Biochemist: The target is a universal stress protein from Nitrosopumilaceae: MGKILVPIDGSPNSVRGLEKAIELARKTDSSITLLHVAMLPPIHVVGHPLDKVKRSLAKKAHKFIKDAEDRCINENIQSTTKLIYGSDPPYDIEQFARKYKHDMIVIGAKGKSTLKRLFLGSVSNYLVQTTKTPVTVIK

The starting nanobody is: QLQLVESGGGLVQAGGSLRLSCTASGSVFEMGWFRQGPGKEREFVASITVRKGKTYYVDSVKGRFTISRDNAKNTLYLQMNSLKSEDTAVYYCAARAYDLSDGDLHWGKGTRVTVSS

Modelled complex:
């Protein structure tokens, strides 16, 4: 059984990435890790502690995380959900995949903030260029 | 647990320079320097993001202080030039650890900088 890392951000391309990851997980008898990176404000903007900011970020992500979990459940795919707090999602995702030894990253070509004219968003482009973990990019 | 170890503080004449260092024991995604002067609250000095190297400075140090990182050594630097008596403080290294989600600032023990006339 392999481990597939699926970054999610609530965008349509993120949803398409998850749907393809579910298909791959079924065919390979793999599990899915659903990963959301919640963006913290820079250090110079926010003092310590950050509990209120983190709760707000988690609340904003709740719906699309639950939808992703439900999709995996409805398809009988074993999944684990991870919410992490970071400031640089491409790097955060790469580090997470390495630390927990995922066999593959499946990711949508673009994310929530990607300009429409670009073929790849910053996250997918970074991962394709930098990680040793196999990356499948879903258009 | 993330450990942050500062060094490089000391006594220096006004107009002089010092270089502070801070080595992190684990993965971090943002680092910075804060300082606390006598009878004052801790204040932001400078920060840098690990991957893109984006820097931020409080206005009072712009043009005099330079923040940088050596990614291979996981070490943060603060080059402090044209030092003034108002820069006298304990300087604290701060970082956000990439350790599964807490996102909180972690602090070193601090290194004292004294600027004399």
């Amino acid at each position: 059984m392999g481990k597939i890392l699926v970054p999610i951000d609530g965008s349509p391309n993120s949803v398409r990435g998850l749907e393809k990851a579910i298909e791959l997980a079924r065919k390979t008898d793999s599990s899915i890790t659903l990963l959301h990176v919640a963006m913290l404000p820079p250090i110079h903007v926010v003092g310590h502690p950050l509990d209120k900011v983190k709760r707000s970020l988690a609340k904003k992500a709740h719906k699309f995380i639950k939808d992703a979990e439900d999709r995996c459940i409805n398809e009988n795919i074993q999944s684990t959900t991870k919410l992490i707090y970071g400031s640089d999602p491409p790097y955060d995702i790469e580090q997470f995949a390495r630390k927990y030894k995922h066999d593959m990253i499946v990711i949508g070509a673009k994310g929530k903030s990607t300009l429409k004219r670009l073929f790849l968003g910053s996250v997918s482009n970074y991962l394709v260029q930098t990680t040793k973990t196999p990356v499948t990019v879903i258009k | 647990q993330l450990q942050l170890v500062e060094s490089g503080g000391g006594l220096v004449q006004a107009g002089g320079s010092l270089r502070l260092s801070c080595t992190a024991s684990g993965s971090v995604f943002e680092m910075g320097w804060f300082r606390q002067g006598p009878g004052k609250e801790r204040e932001f000095v400078a920060s840098i993001t690990v991957r893109k190297g984006k820097t931020y400075y409080v206005d009072s140090v712009k043009g005099r202080f330079t923040i940088s990182r050596d990614n291979a050594k996981n070490t943060l630097y603060l080059q402090m030039n044209s030092l003034k008596s108002e820069d006298t403080a304990v300087y604290y290294c701060a970082a956000r650890a990439y350790d599964l989600s807490d996102g909180d600032l972690h602090w070193g023990k601090g290194t004292r900088v004294t600027v004399s006339s």

Structural biologist: All the structures and outcomes here come from computation, not from measurement.

Biochemist: What does E30W do in the binder?

Structural biologist: E30 rests against target P42 and I43 and hydrogen-bonds to the I43 backbone. With tryptophan, predicted binding is far weaker. No reliable pose emerges, perhaps because the ring is too bulky and cannot accept that bond.

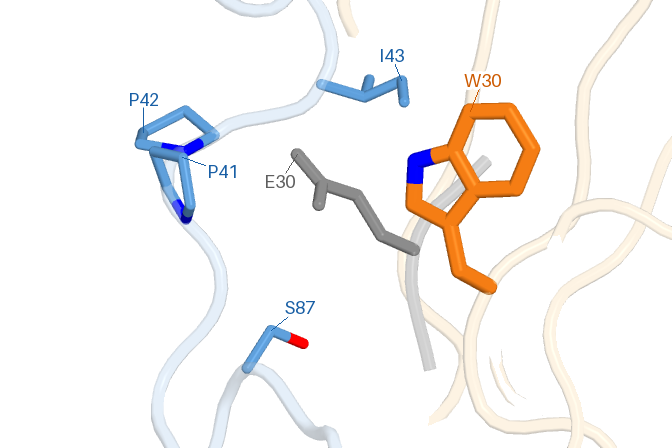
E30W near target P41, P42, I43 and S87, with the old side chain gray, the new one orange and target residues blue. In every panel, a dashed line is a polar contact in that particular model; the text counts only contacts that most of the models share.

Biochemist: And Y56F?

Structural biologist: Y56 lies against target H44. Predicted binding is essentially unchanged, so the starting design remains the baseline. Phenylalanine keeps the contact, suggesting that the hydroxyl adds little.

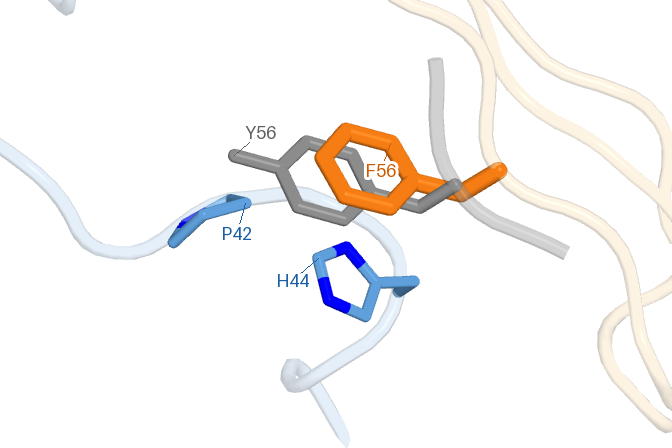
Y56F beside target P42 and H44.

Biochemist: What about F29R+R96Y?

Structural biologist: F29 touches target G86 and S87, while R96 contacts target L40 and I43 and hydrogen-bonds to the P41 backbone. This mutant has stronger predicted binding and becomes the baseline. Y96 preserves the arginine's contacts, and R29 meets target Y91, hydrogen-bonds to S87 and forms a salt bridge with D92. That charge pairing may help, but neither substitution is tested alone.

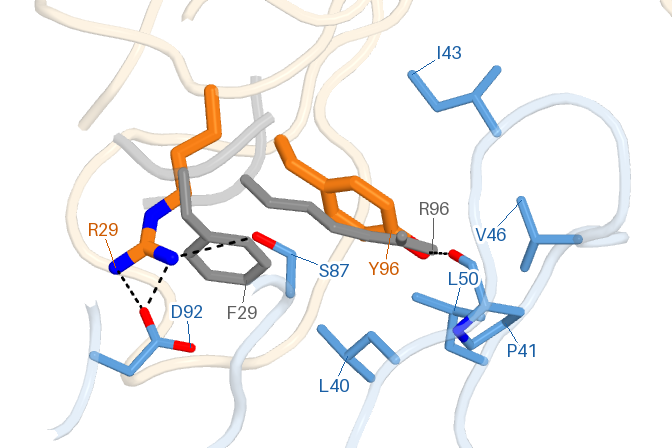
F29R+R96Y among target L40, P41, I43, S87 and D92.

Biochemist: How does A94L fare?

Structural biologist: A94 only grazes target I43. Predicted binding stays about level, and alanine is kept. Leucine reaches I43 while binder F34 loses it, so one contact may simply replace another.

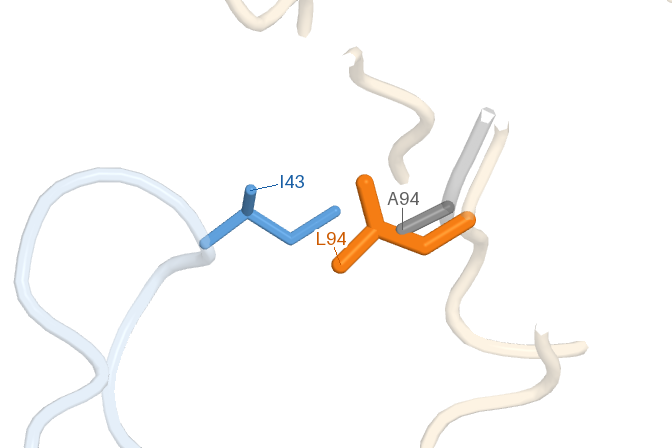
A94L next to target I43.

Biochemist: What happens with D99S+L105T?

Structural biologist: D99 forms a salt bridge with target K99, and L105 contacts target I43. The pair weakens predicted binding. S99 has no stable partner, and although T105 still touches I43, binder F34 and F44 no longer do. Either the lost bridge or the looser hydrophobic packing could be responsible.

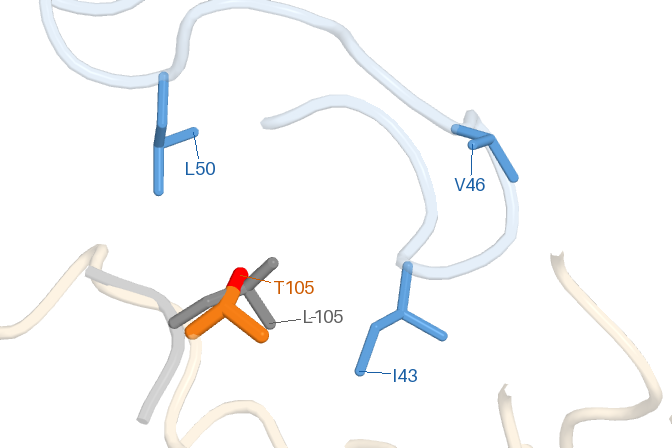
L105T with target I43, V46 and L50.

Biochemist: And Y56L+Y98L?

Structural biologist: Y56 touches target H44, while Y98 leans on target Y91 and hydrogen-bonds to it and to Q95. Predicted binding is weaker. The leucines still reach H44 and Y91 but cannot supply those hydrogen bonds. That may be the cost, though losing the ring at binder position 56 could also matter.

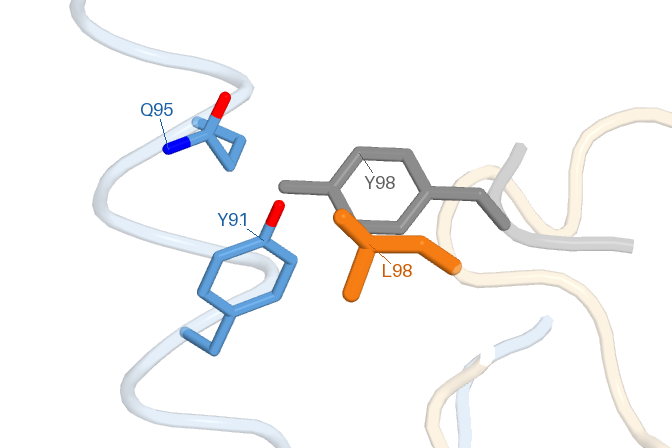
Y98L beside target Y91 and Q95.

Biochemist: What does S47N+A95D give?

Structural biologist: S47 sits against target I43, which A95 only brushes. This mutant is predicted to bind more weakly. N47 adds a hydrogen bond to target H44, but binder R29 and Y98 lose theirs to target S87 and Y91. A carboxylate near a hydrophobic patch may be unfavorable, although the two substitutions cannot be separated.

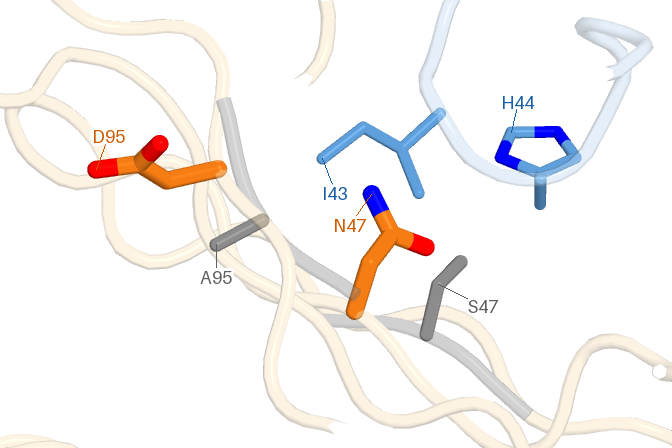
S47N+A95D near target I43 and H44.

Biochemist: How about R29Y+L100F?

Structural biologist: R29 engages target S87, Y91 and D92, and L100 touches target Y85 and G86. There is little change in predicted binding, so the baseline stands. Y29 lies on target G86 and S87 without the salt bridge, while F100 reaches target I84, Q95, F96 and K99. The added packing may offset lost polar contacts.

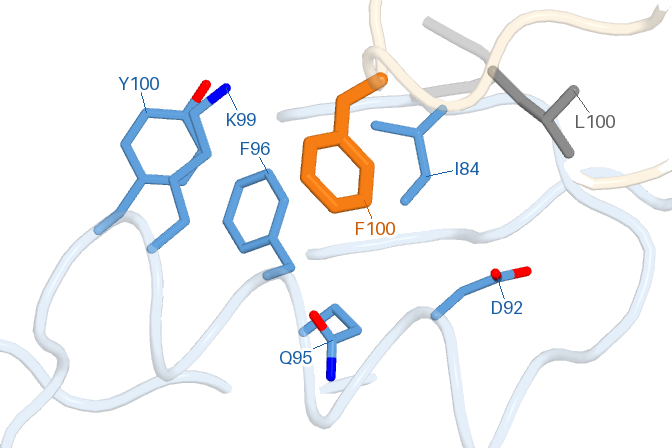
L100F with target I84, Q95, F96 and K99, the old binder overlaid on the new pose.

Biochemist: What does Y98Q do?

Structural biologist: Y98 has its ring against target Y91 and hydrogen bonds to Y91 and Q95. Glutamine strengthens predicted binding and joins the baseline. It keeps both interactions with Y91 and gives up Q95, while binder Y96, L100 and S101 gain contacts with target P42, L40 and I84, respectively. A slimmer polar residue may let the loop settle better.

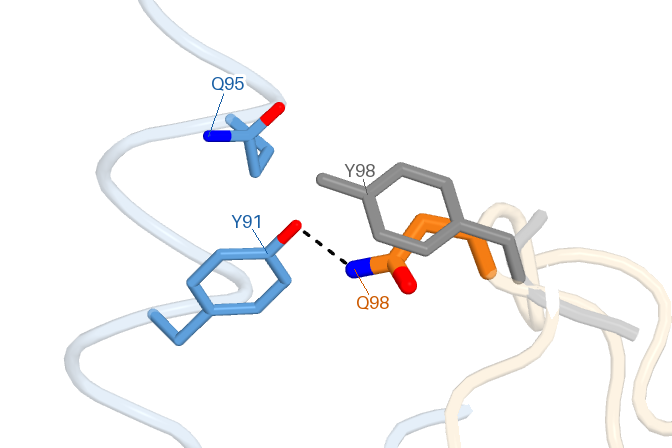
Y98Q beside target Y91 and Q95.

Biochemist: And E30I?

Structural biologist: E30 still touches target P42 and I43 and bonds to the I43 backbone. Predicted binding becomes much weaker. The model cannot place this mutant with confidence, plausibly because an isoleucine side chain cannot make that hydrogen bond.

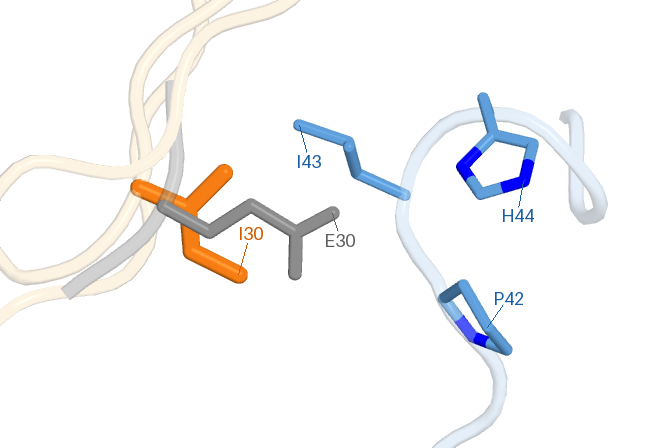
E30I near target P42, I43 and H44.

Biochemist: What about Q98F?

Structural biologist: Q98 both touches and hydrogen-bonds to target Y91. Phenylalanine gives weaker predicted binding. It keeps only the packing, and binder S101 loses its contact with target I84 and its backbone bond to Y85. A polar group seems useful at this position.

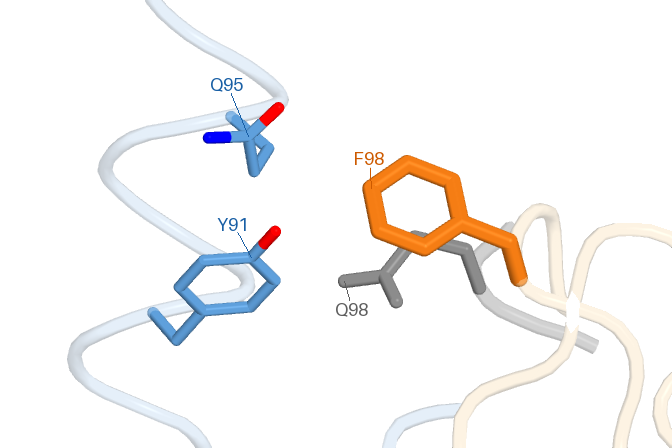
Q98F beside target Y91 and Q95.

Biochemist: How does E30L fare?

Structural biologist: It replaces the glutamate that holds target P42 and I43. Predicted binding is far weaker, with no dependable pose. Leucine is close to glutamate in size, so the missing carboxylate explains all three replacements better than bulk does.

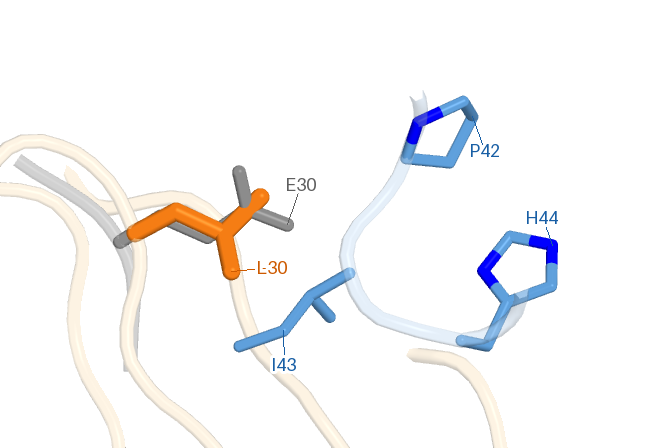
E30L near target P42, I43 and H44.

Biochemist: What happens with G32Y?

Structural biologist: G32 makes only glancing contact with target I43. The mutant is predicted to bind much more weakly. Tyrosine presses on I43 and new contacts form with target G47, H48 and P49, but binder E30 loses its packing and hydrogen bond. The ring probably fills space that I43 needs, shifting the pose.

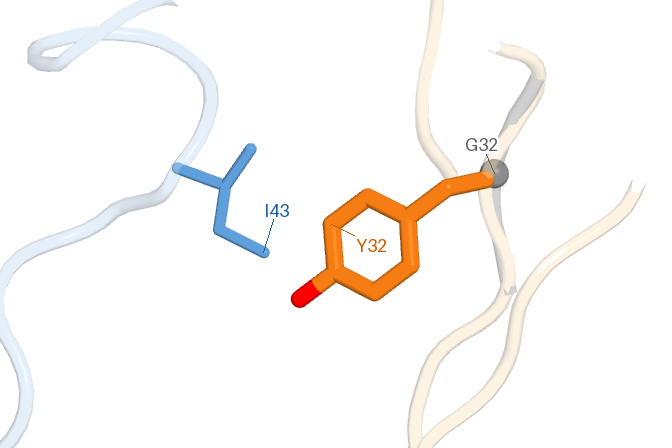
G32Y with target I43, the old binder overlaid on the new pose.

Biochemist: And Y96L?

Structural biologist: Y96 contacts target L40, P42 and I43 and hydrogen-bonds to the P41 backbone. Leucine makes predicted binding far weaker. It retains L40 and I43 but loses P42 and the bond. Both arginine and tyrosine donate that bond, which suggests that the position needs a long donor.

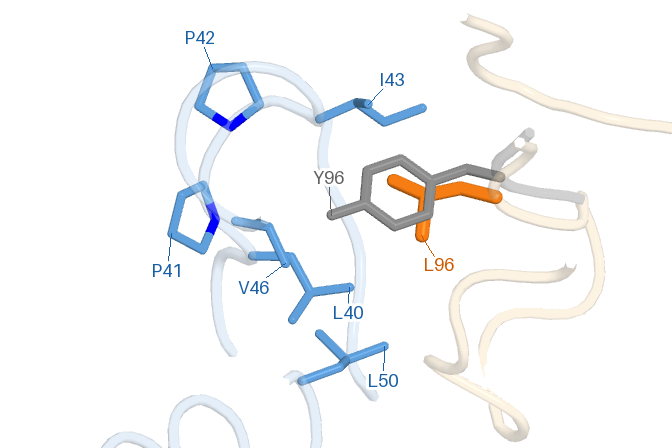
Y96L among target L40, P41, P42 and I43.

Biochemist: What does S101F give?

Structural biologist: S101 touches target I84, and its backbone pairs with that of target Y85. Predicted binding is stronger, and the substitution is kept. F101 lies on target K82 and I84, and binder L100 also gains I84. Binder R29 trades its bonds to target S87 and D92 for one to the Y85 backbone. Covering more nonpolar surface on this strand probably accounts for the gain.

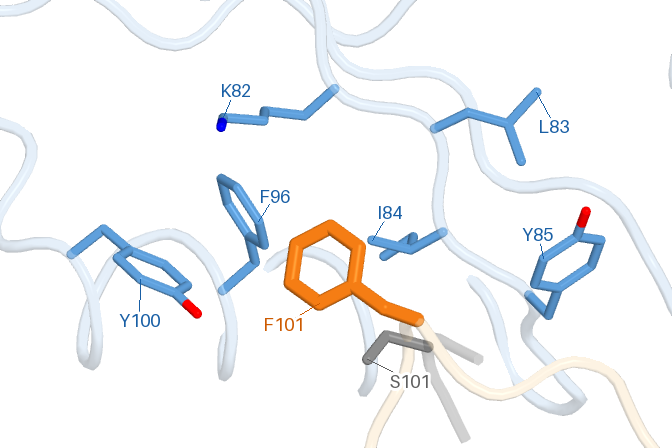
S101F with target K82, L83, I84 and Y85.

Biochemist: Which design is best overall?

Structural biologist: It is F29R+R96Y+Y98Q+S101F, with a confidently modelled interface and far stronger predicted binding than the start: QLQLVESGGGLVQAGGSLRLSCTASGSVREMGWFRQGPGKEREFVASITVRKGKTYYVDSVKGRFTISRDNAKNTLYLQMNSLKSEDTAVYYCAAYAQDLFDGDLHWGKGTRVTVSS

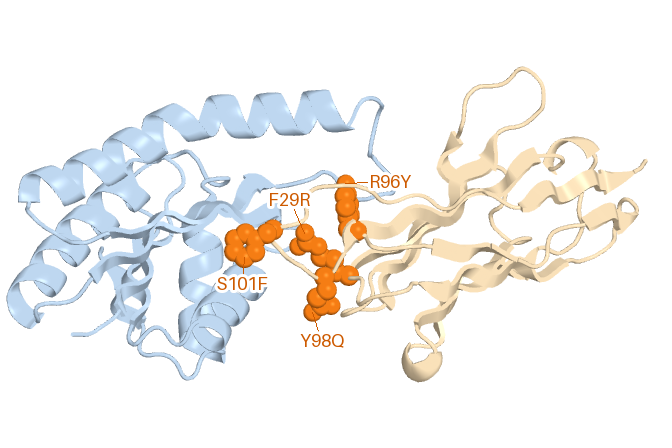
The whole final complex, with the target pale blue, the binder pale orange and side chains that differ from the start as orange spheres.

Biochemist: So what does this target want from a binder?

Structural biologist: The predictions favor surrounding target I43 with binder F34, F44, S47 and L105, with glycine at 32 leaving room. They also favor hydrogen bonds to the backbone of that target loop, from glutamate at binder position 30 and a long donor such as tyrosine at 96. Either tyrosine or phenylalanine at binder position 56 suits target H44, and phenylalanine at 101 suits target K82 and I84. Glutamine does best of the residues tried at binder position 98, although it is not among the final contacts, so the reason is uncertain. Binder R51 and K52 pair with target D88, and binder D104 with target K54, though no mutant tests those bridges directly.

The predictions most clearly disfavor hydrophobic residues at binder position 30, a bulky ring at 32 and a side chain at 96 that cannot hydrogen-bond.